Scientist: The target is a bacterial DUF488 domain-containing protein: MNVFTIGFSQKSAEQFFKLLTENKVKKLIDIRLNNKSQLAGFANAKHLPYFLKLHNIEYEYKLELAPSKELLNGYKDKTISWEGYIKVYNKLLIDRNVLNDISIDDLDSIVLLCSEPTAEQCHRRLLSEYLAKYFNNITIKHL

The starting minibinder has 78 residues: NELQETFDKLIDEAYPYKEKYESGDITEEDKKIMKEKAKELFDFVVKNGGLNPFVNDNRIYKFFFVFAEVDEEYDFHQ

A model of the two together, with the target as the first chain:
Amino acid sequence: MNVFTIGFSQKSAEQFFKLLTENKVKKLIDIRLNNKSQLAGFANAKHLPYFLKLHNIEYEYKLELAPSKELLNGYKDKTISWEGYIKVYNKLLIDRNVLNDISIDDLDSIVLLCSEPTAEQCHRRLLSEYLAKYFNNITIKHL
Amino acid sequence: NELQETFDKLIDEAYPYKEKYESGDITEEDKKIMKEKAKELFDFVVKNGGLNPFVNDNRIYKFFFVFAEVDEEYDFHQ
């Protein structure tokens, strides 16, 4: 089964939704700490669920999958390295027991949303890898 | 086809209210009509399987961007 990740930065609304529809995404899971940023444009929670519904894609906001405020601020302020971010974020997933609320059937054709243009230094990649470690037959595709 | 013609008519009717807002000419009565047009357009698209069946030129995204500023208390999530 396919699990996707996507960021909205450096994409037009047209590019963003085309990537989702071309890959037959069924559900977008928003994993941002702040989903109402004025900089998000079409990806602001004010608009995004309606735009997704216009494409027959479900929306869910899962704050428990976001980094903590302390972690995000520490990384932005450079008091936490990327390597430190990985350790803290992965520990948050364990401490929050996030797998207890997830079945394999919940993961088919989902997309994990954050802001960054690429997945390389984003918690969406870390989360997708965490899911693939504990669930069988997951293919990860970063859009 | 008939669905595409209906889509085109609904966006043609809604889109001028976006332009009224941007030009500063929008009245309170216009906002009420804009809300009605927004709901009609949204419901039609959702009922008919979303945007994929339709040829569209991105006016629907531009319209709903503006509508969210016009009706700040309206929440399509409910």

Where do they meet?

Colleague: Binder helices 2 and 3 and nearby loops cover a largely hydrophobic patch formed by target Phe17, Tyr50, Phe51 and Leu54, bordered by Glu14, Lys46, His47, Lys53 and His55. The structures are modelled, and all binding effects are predicted from them, not measured.

Scientist: What does A68L do in helix 3?

Colleague: It is computed to be favorable and gives us the incumbent, the best design so far. Binder Ala68 makes a backbone hydrogen bond to target Lys46, whereas leucine rests against target His47 and Tyr50, probably filling space that alanine cannot reach. Binder Glu69 also gains a hydrogen bond to His47.

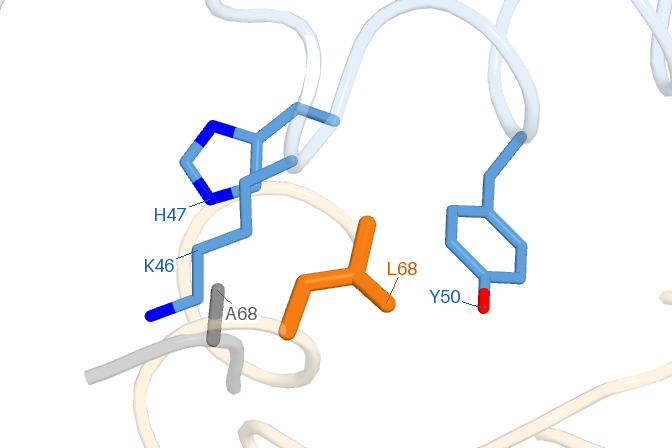
A68L near target Lys46, His47 and Tyr50, with the old side chain gray, the new one orange and target residues blue. Only one of the repeated predictions is pictured each time, with dashes for its possible hydrogen bonds; some don't hold up in repeat predictions, and the text doesn't count them.

Scientist: And F65Y, Y74Q and F76L together?

Colleague: They are computed to be neutral, so the incumbent stays. Either ring at binder position 65 meets target Gly41 and His47. Loop positions 74 and 76 lose touch with target Tyr50, and binder Glu69 loses its salt bridge, with no evident net cost.

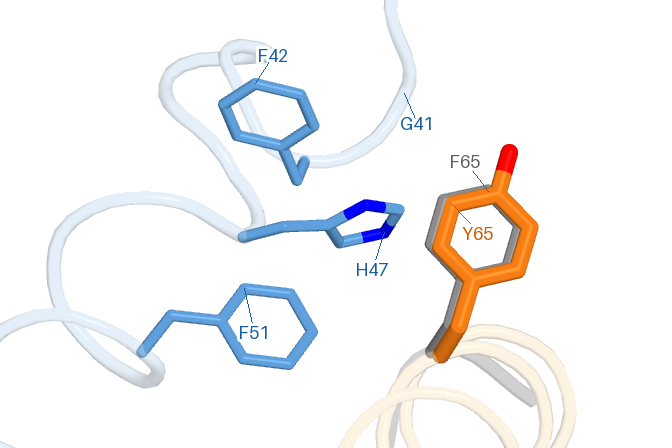
F65Y beside target Gly41, Phe42, His47 and Phe51.

Scientist: What about F42H in helix 2?

Colleague: This substitution is computed to be favorable and is kept. Binder Phe42 lies against target Tyr50, Lys53 and Leu54; histidine retains only Tyr50 but adds a hydrogen bond, which may suit that polar aromatic neighbor. Elsewhere, binder Asn52 gains a hydrogen bond to target His55, and binder Val55 reaches target Phe17 and Lys18.

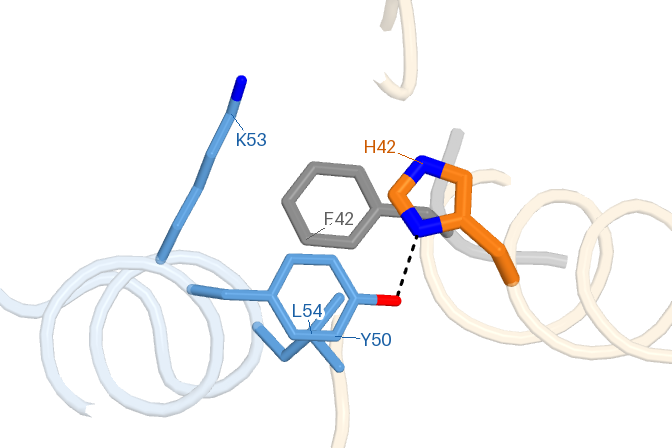
F42H with target Tyr50, Lys53 and Leu54.

Scientist: How does K47E, in the same helix, fare?

Colleague: The charge reversal is computed to be unfavorable and is dropped. Neither side chain contacts the target consistently, and the binder actually gains contacts elsewhere, so these don't explain the result.

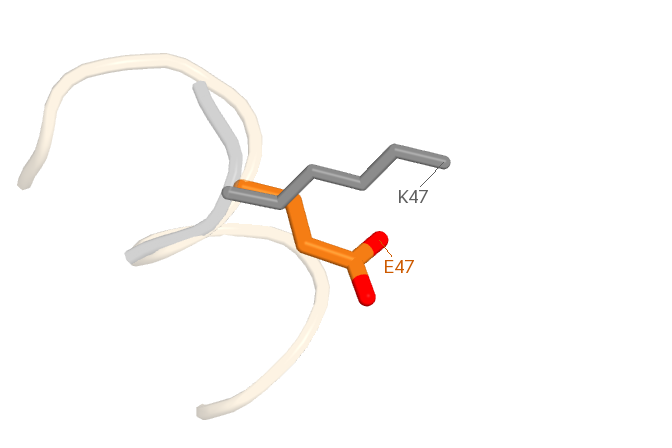
K47E, with no target residue close enough to draw.

Scientist: The next round combines Y61M, E69T and F76L.

Colleague: That is computed to be strongly unfavorable. In helix 3, binder Tyr61 nestles among target Ala13, Glu14, Phe17 and Phe51 and hydrogen-bonds to His55; methionine only touches Phe17 and His55. Binder Thr69 loses target Lys46 and His47, binder Leu76 loses target Tyr50, and the binder shifts. Any of these could contribute.

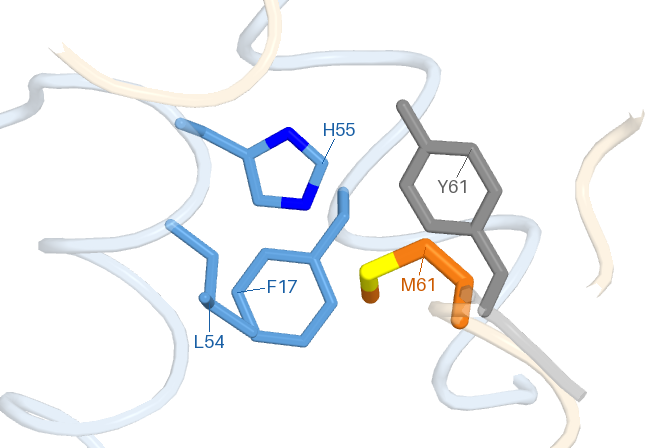
Y61M near target Phe17, Leu54 and His55, with the old binder laid onto the new pose.

Scientist: What happens with V55S, in the loop before helix 3?

Colleague: It is computed to be unfavorable. Valine contacts target Phe17, Lys18 and His55, while the smaller, polar serine has no lasting partner. That nonpolar contact probably helps in this version of the loop.

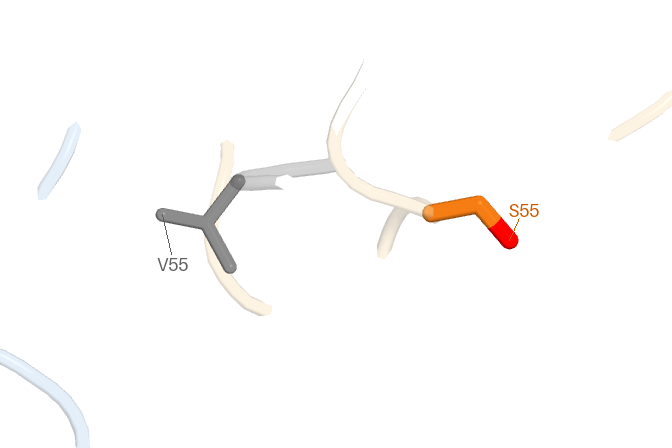
V55S, with the old binder laid onto the new pose.

Scientist: And N56Y, N58Y and E69R?

Colleague: Together they are computed to be strongly unfavorable. Binder Tyr56 gains contact with target Glu14, but position 58 loses its hydrogen bond there. Binder Arg69 forfeits the salt bridge to target Lys46 and the hydrogen bond to His47. A positive charge plausibly sits poorly near that lysine, though this round doesn't isolate it.

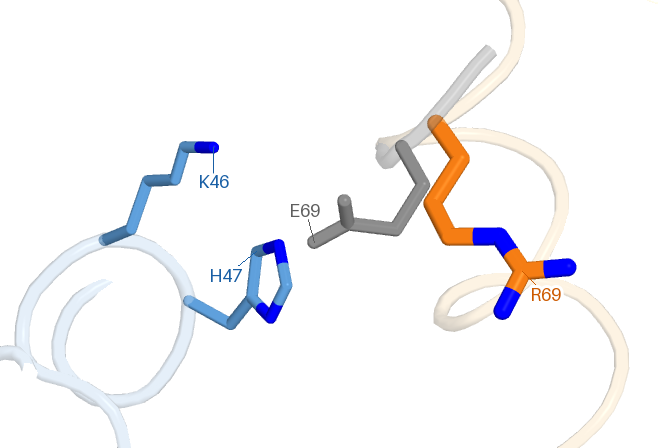
E69R with target Lys46 and His47.

Scientist: What comes of G50V, V55L and Y61N?

Colleague: The set is computed to be highly unfavorable, with no reliable placement of the binder. In the incumbent, Gly50 grazes target Leu54 and Asn56, while binder Val55 and Tyr61 both meet target Phe17. Losing the ring is one suspect, but the loop changes too.

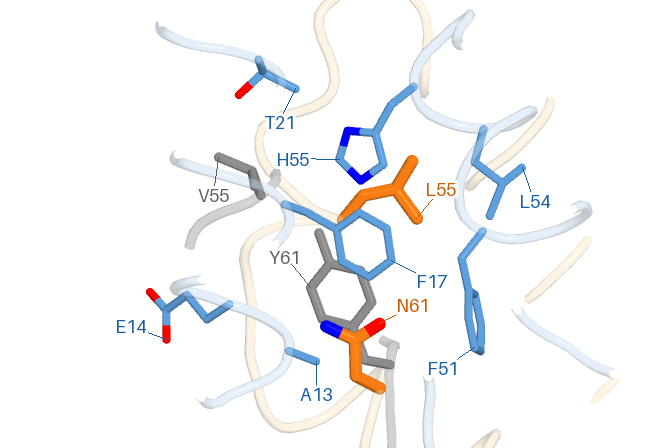
Y61N and V55L near target Glu14, Phe17, Phe51 and His55.

Scientist: And Y61Q alone?

Colleague: By itself, it is computed to be strongly unfavorable, and the docking is uncertain. Glutamine can form hydrogen bonds but has no broad aromatic face for target Phe17 and Phe51, which suggests that tyrosine's ring matters.

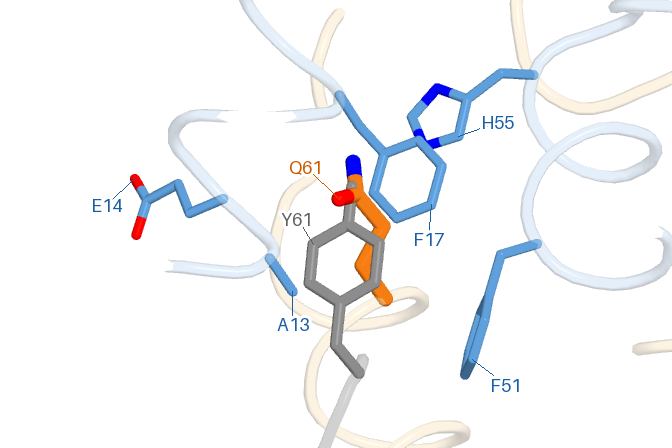
Y61Q with target Ala13, Glu14, Phe17, Phe51 and His55.

Scientist: How about Y61R, F64Y and F76R?

Colleague: These too are computed to be strongly unfavorable, and no new contacts can be trusted. Binder Phe64 normally meets target Tyr50 and Phe51, with binder Tyr61 and Phe76 on the same patch. Added charge and polarity probably suit that surface poorly.

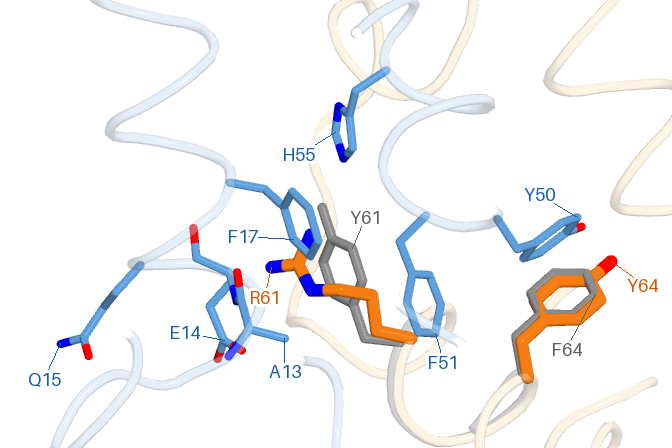
Y61R and F64Y laid onto the earlier pose, near target Phe17, Tyr50, Phe51 and His55.

Scientist: What do N52K, N56Q and E69Q give?

Colleague: Their effect is computed to be very unfavorable, leaving the binder's position unresolved. Binder Asn56 only skims the target, but Asn52 hydrogen-bonds to target His55, and binder Glu69 pairs with target Lys46. Neutral glutamine cannot make that salt bridge, which may be part of the cost.

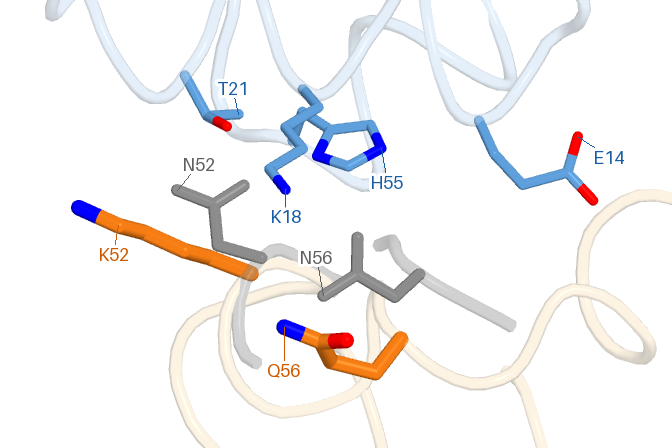
N52K and N56Q with target Glu14, Lys18, Thr21 and His55.

Scientist: Back in helix 3, what does L68T do?

Colleague: Threonine is computed to be strongly unfavorable, and no dependable arrangement emerges. Shorter, polar and less suited to helices, it presumably cannot replace leucine against target His47 and Tyr50.

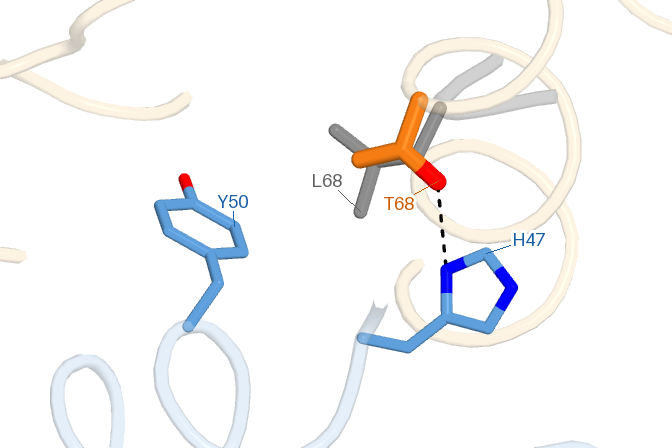
L68T beside target His47 and Tyr50.

Scientist: Next come K47E, N52G and N56I.

Colleague: This combination is computed to be favorable and becomes the incumbent. Binder Glu47 still has no steady partner, Gly52 gives up target Thr21 and His55, and binder Ile56 just brushes the surface. Binder Val55 loses its contacts, while Phe64 and Glu72 gain target Leu54 and Lys46, respectively. Since K47E alone is unfavorable, the loop substitutions may compensate by letting the binder settle differently.

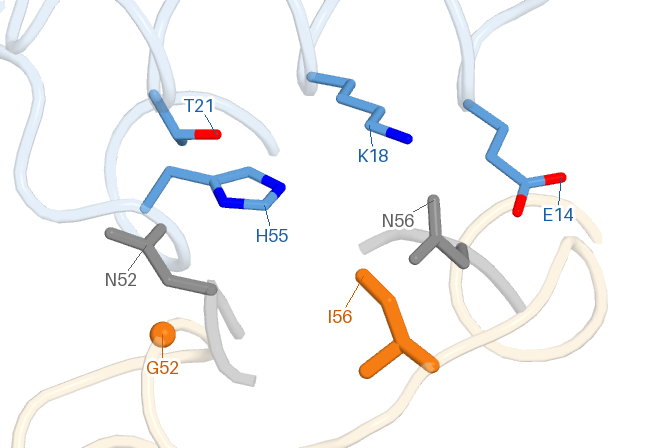
N52G and N56I near target Glu14, Lys18, Thr21 and His55.

Scientist: And K18A with H77N?

Colleague: The pair is computed to be favorable, and both carry forward. Binder position 18, in helix 1, has no stable target contact either way. Near the binder's end, Asn77 keeps histidine's hydrogen bond to target Lys53 but not its packing. The contacts offer no clear reason for the gain.

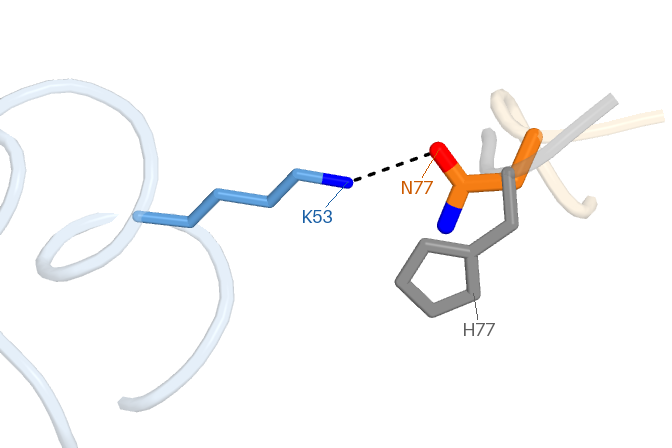
H77N with target Lys53.

Scientist: Does I26L change anything?

Colleague: It is computed to be neutral and isn't adopted. Neither of these similar side chains engages the target from this loop.

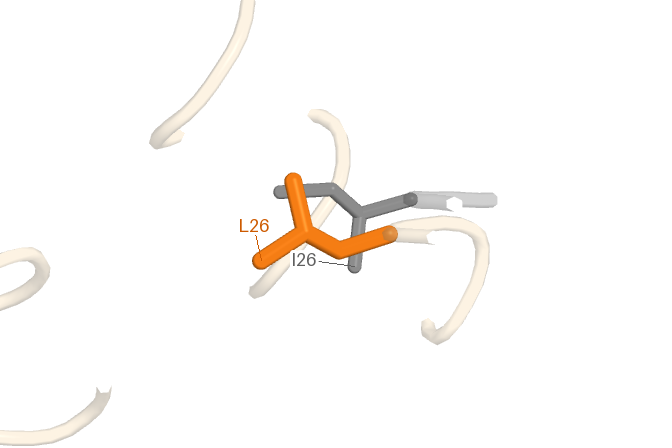
I26L, with no target residue close enough to draw.

Scientist: What about L51D and E69D?

Colleague: They are computed to be strongly unfavorable, with no credible docking. In its loop, binder Leu51 lies against target Leu54 and His55 and shares a backbone hydrogen bond with Leu54. Aspartate there might bury a charge, while at binder position 69 it might fall short of target Lys46.

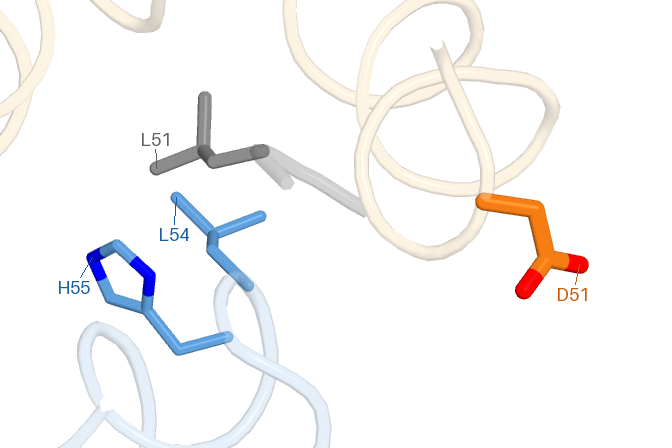
L51D laid onto the earlier pose, beside target Leu54 and His55.

Scientist: How do I11L and F65S compare?

Colleague: The result is computed to be about even, so the incumbent stands. Binder position 11, in helix 1, has no regular target contact. Binder Ser65 only grazes target His47 and Phe51, where phenylalanine covers Gly41 and His47, so this ring seems dispensable.

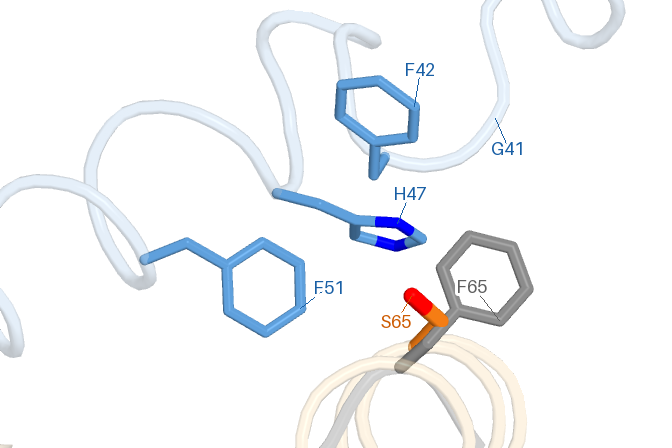
F65S near target Gly41, Phe42, His47 and Phe51.

Scientist: And L51S with E69H?

Colleague: That round is computed to be strongly unfavorable. Binder Ser51 loses leucine's packing and the backbone hydrogen bond to target Leu54. Binder His69 loses the salt bridge and scarcely reaches target His47. New contacts elsewhere apparently cannot compensate, and the two effects remain inseparable.

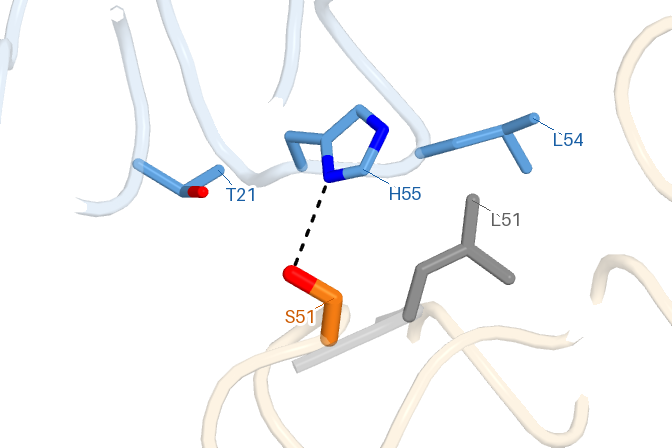
L51S with target Thr21, Leu54 and His55.

Scientist: Which design is best overall?

Colleague: The one carrying K18A, F42H, K47E, N52G, N56I, A68L and H77N. It is computed to be far more favorable than the start, with a confidently predicted interface.

Its sequence is: NELQETFDKLIDEAYPYAEKYESGDITEEDKKIMKEKAKELHDFVVENGGLGPFVIDNRIYKFFFVFLEVDEEYDFNQ

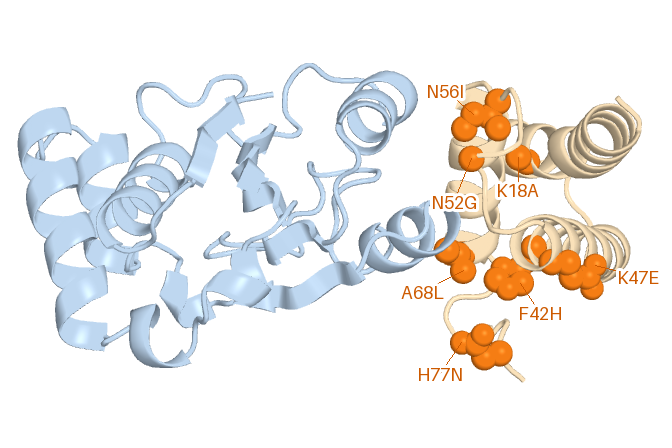
The final complex, with the target pale blue, the binder pale orange and side chains that differ from the start as orange spheres.

Scientist: So what does this target want from a binder?

Colleague: The predictions most clearly favor binder Tyr61, with its ring against target Phe17 and Phe51 and a hydrogen bond to His55. At target Tyr50, they favor the binder's hydrophobic Leu68 and hydrogen-bonding His42. Single substitutions support each.

Combined substitutions suggest keeping nonpolar binder Leu51 against target Leu54, and acidic binder Glu69 opposite target Lys46. Binder Phe64 and Phe76 add aromatic packing, and Glu72 and Asn77 meet the target's lysines, while binder position 65 appears tolerant. The predictions argue against replacing binder Leu51, Tyr61 or Leu68 with small polar or charged residues, and against shortening Glu69 or removing its negative charge.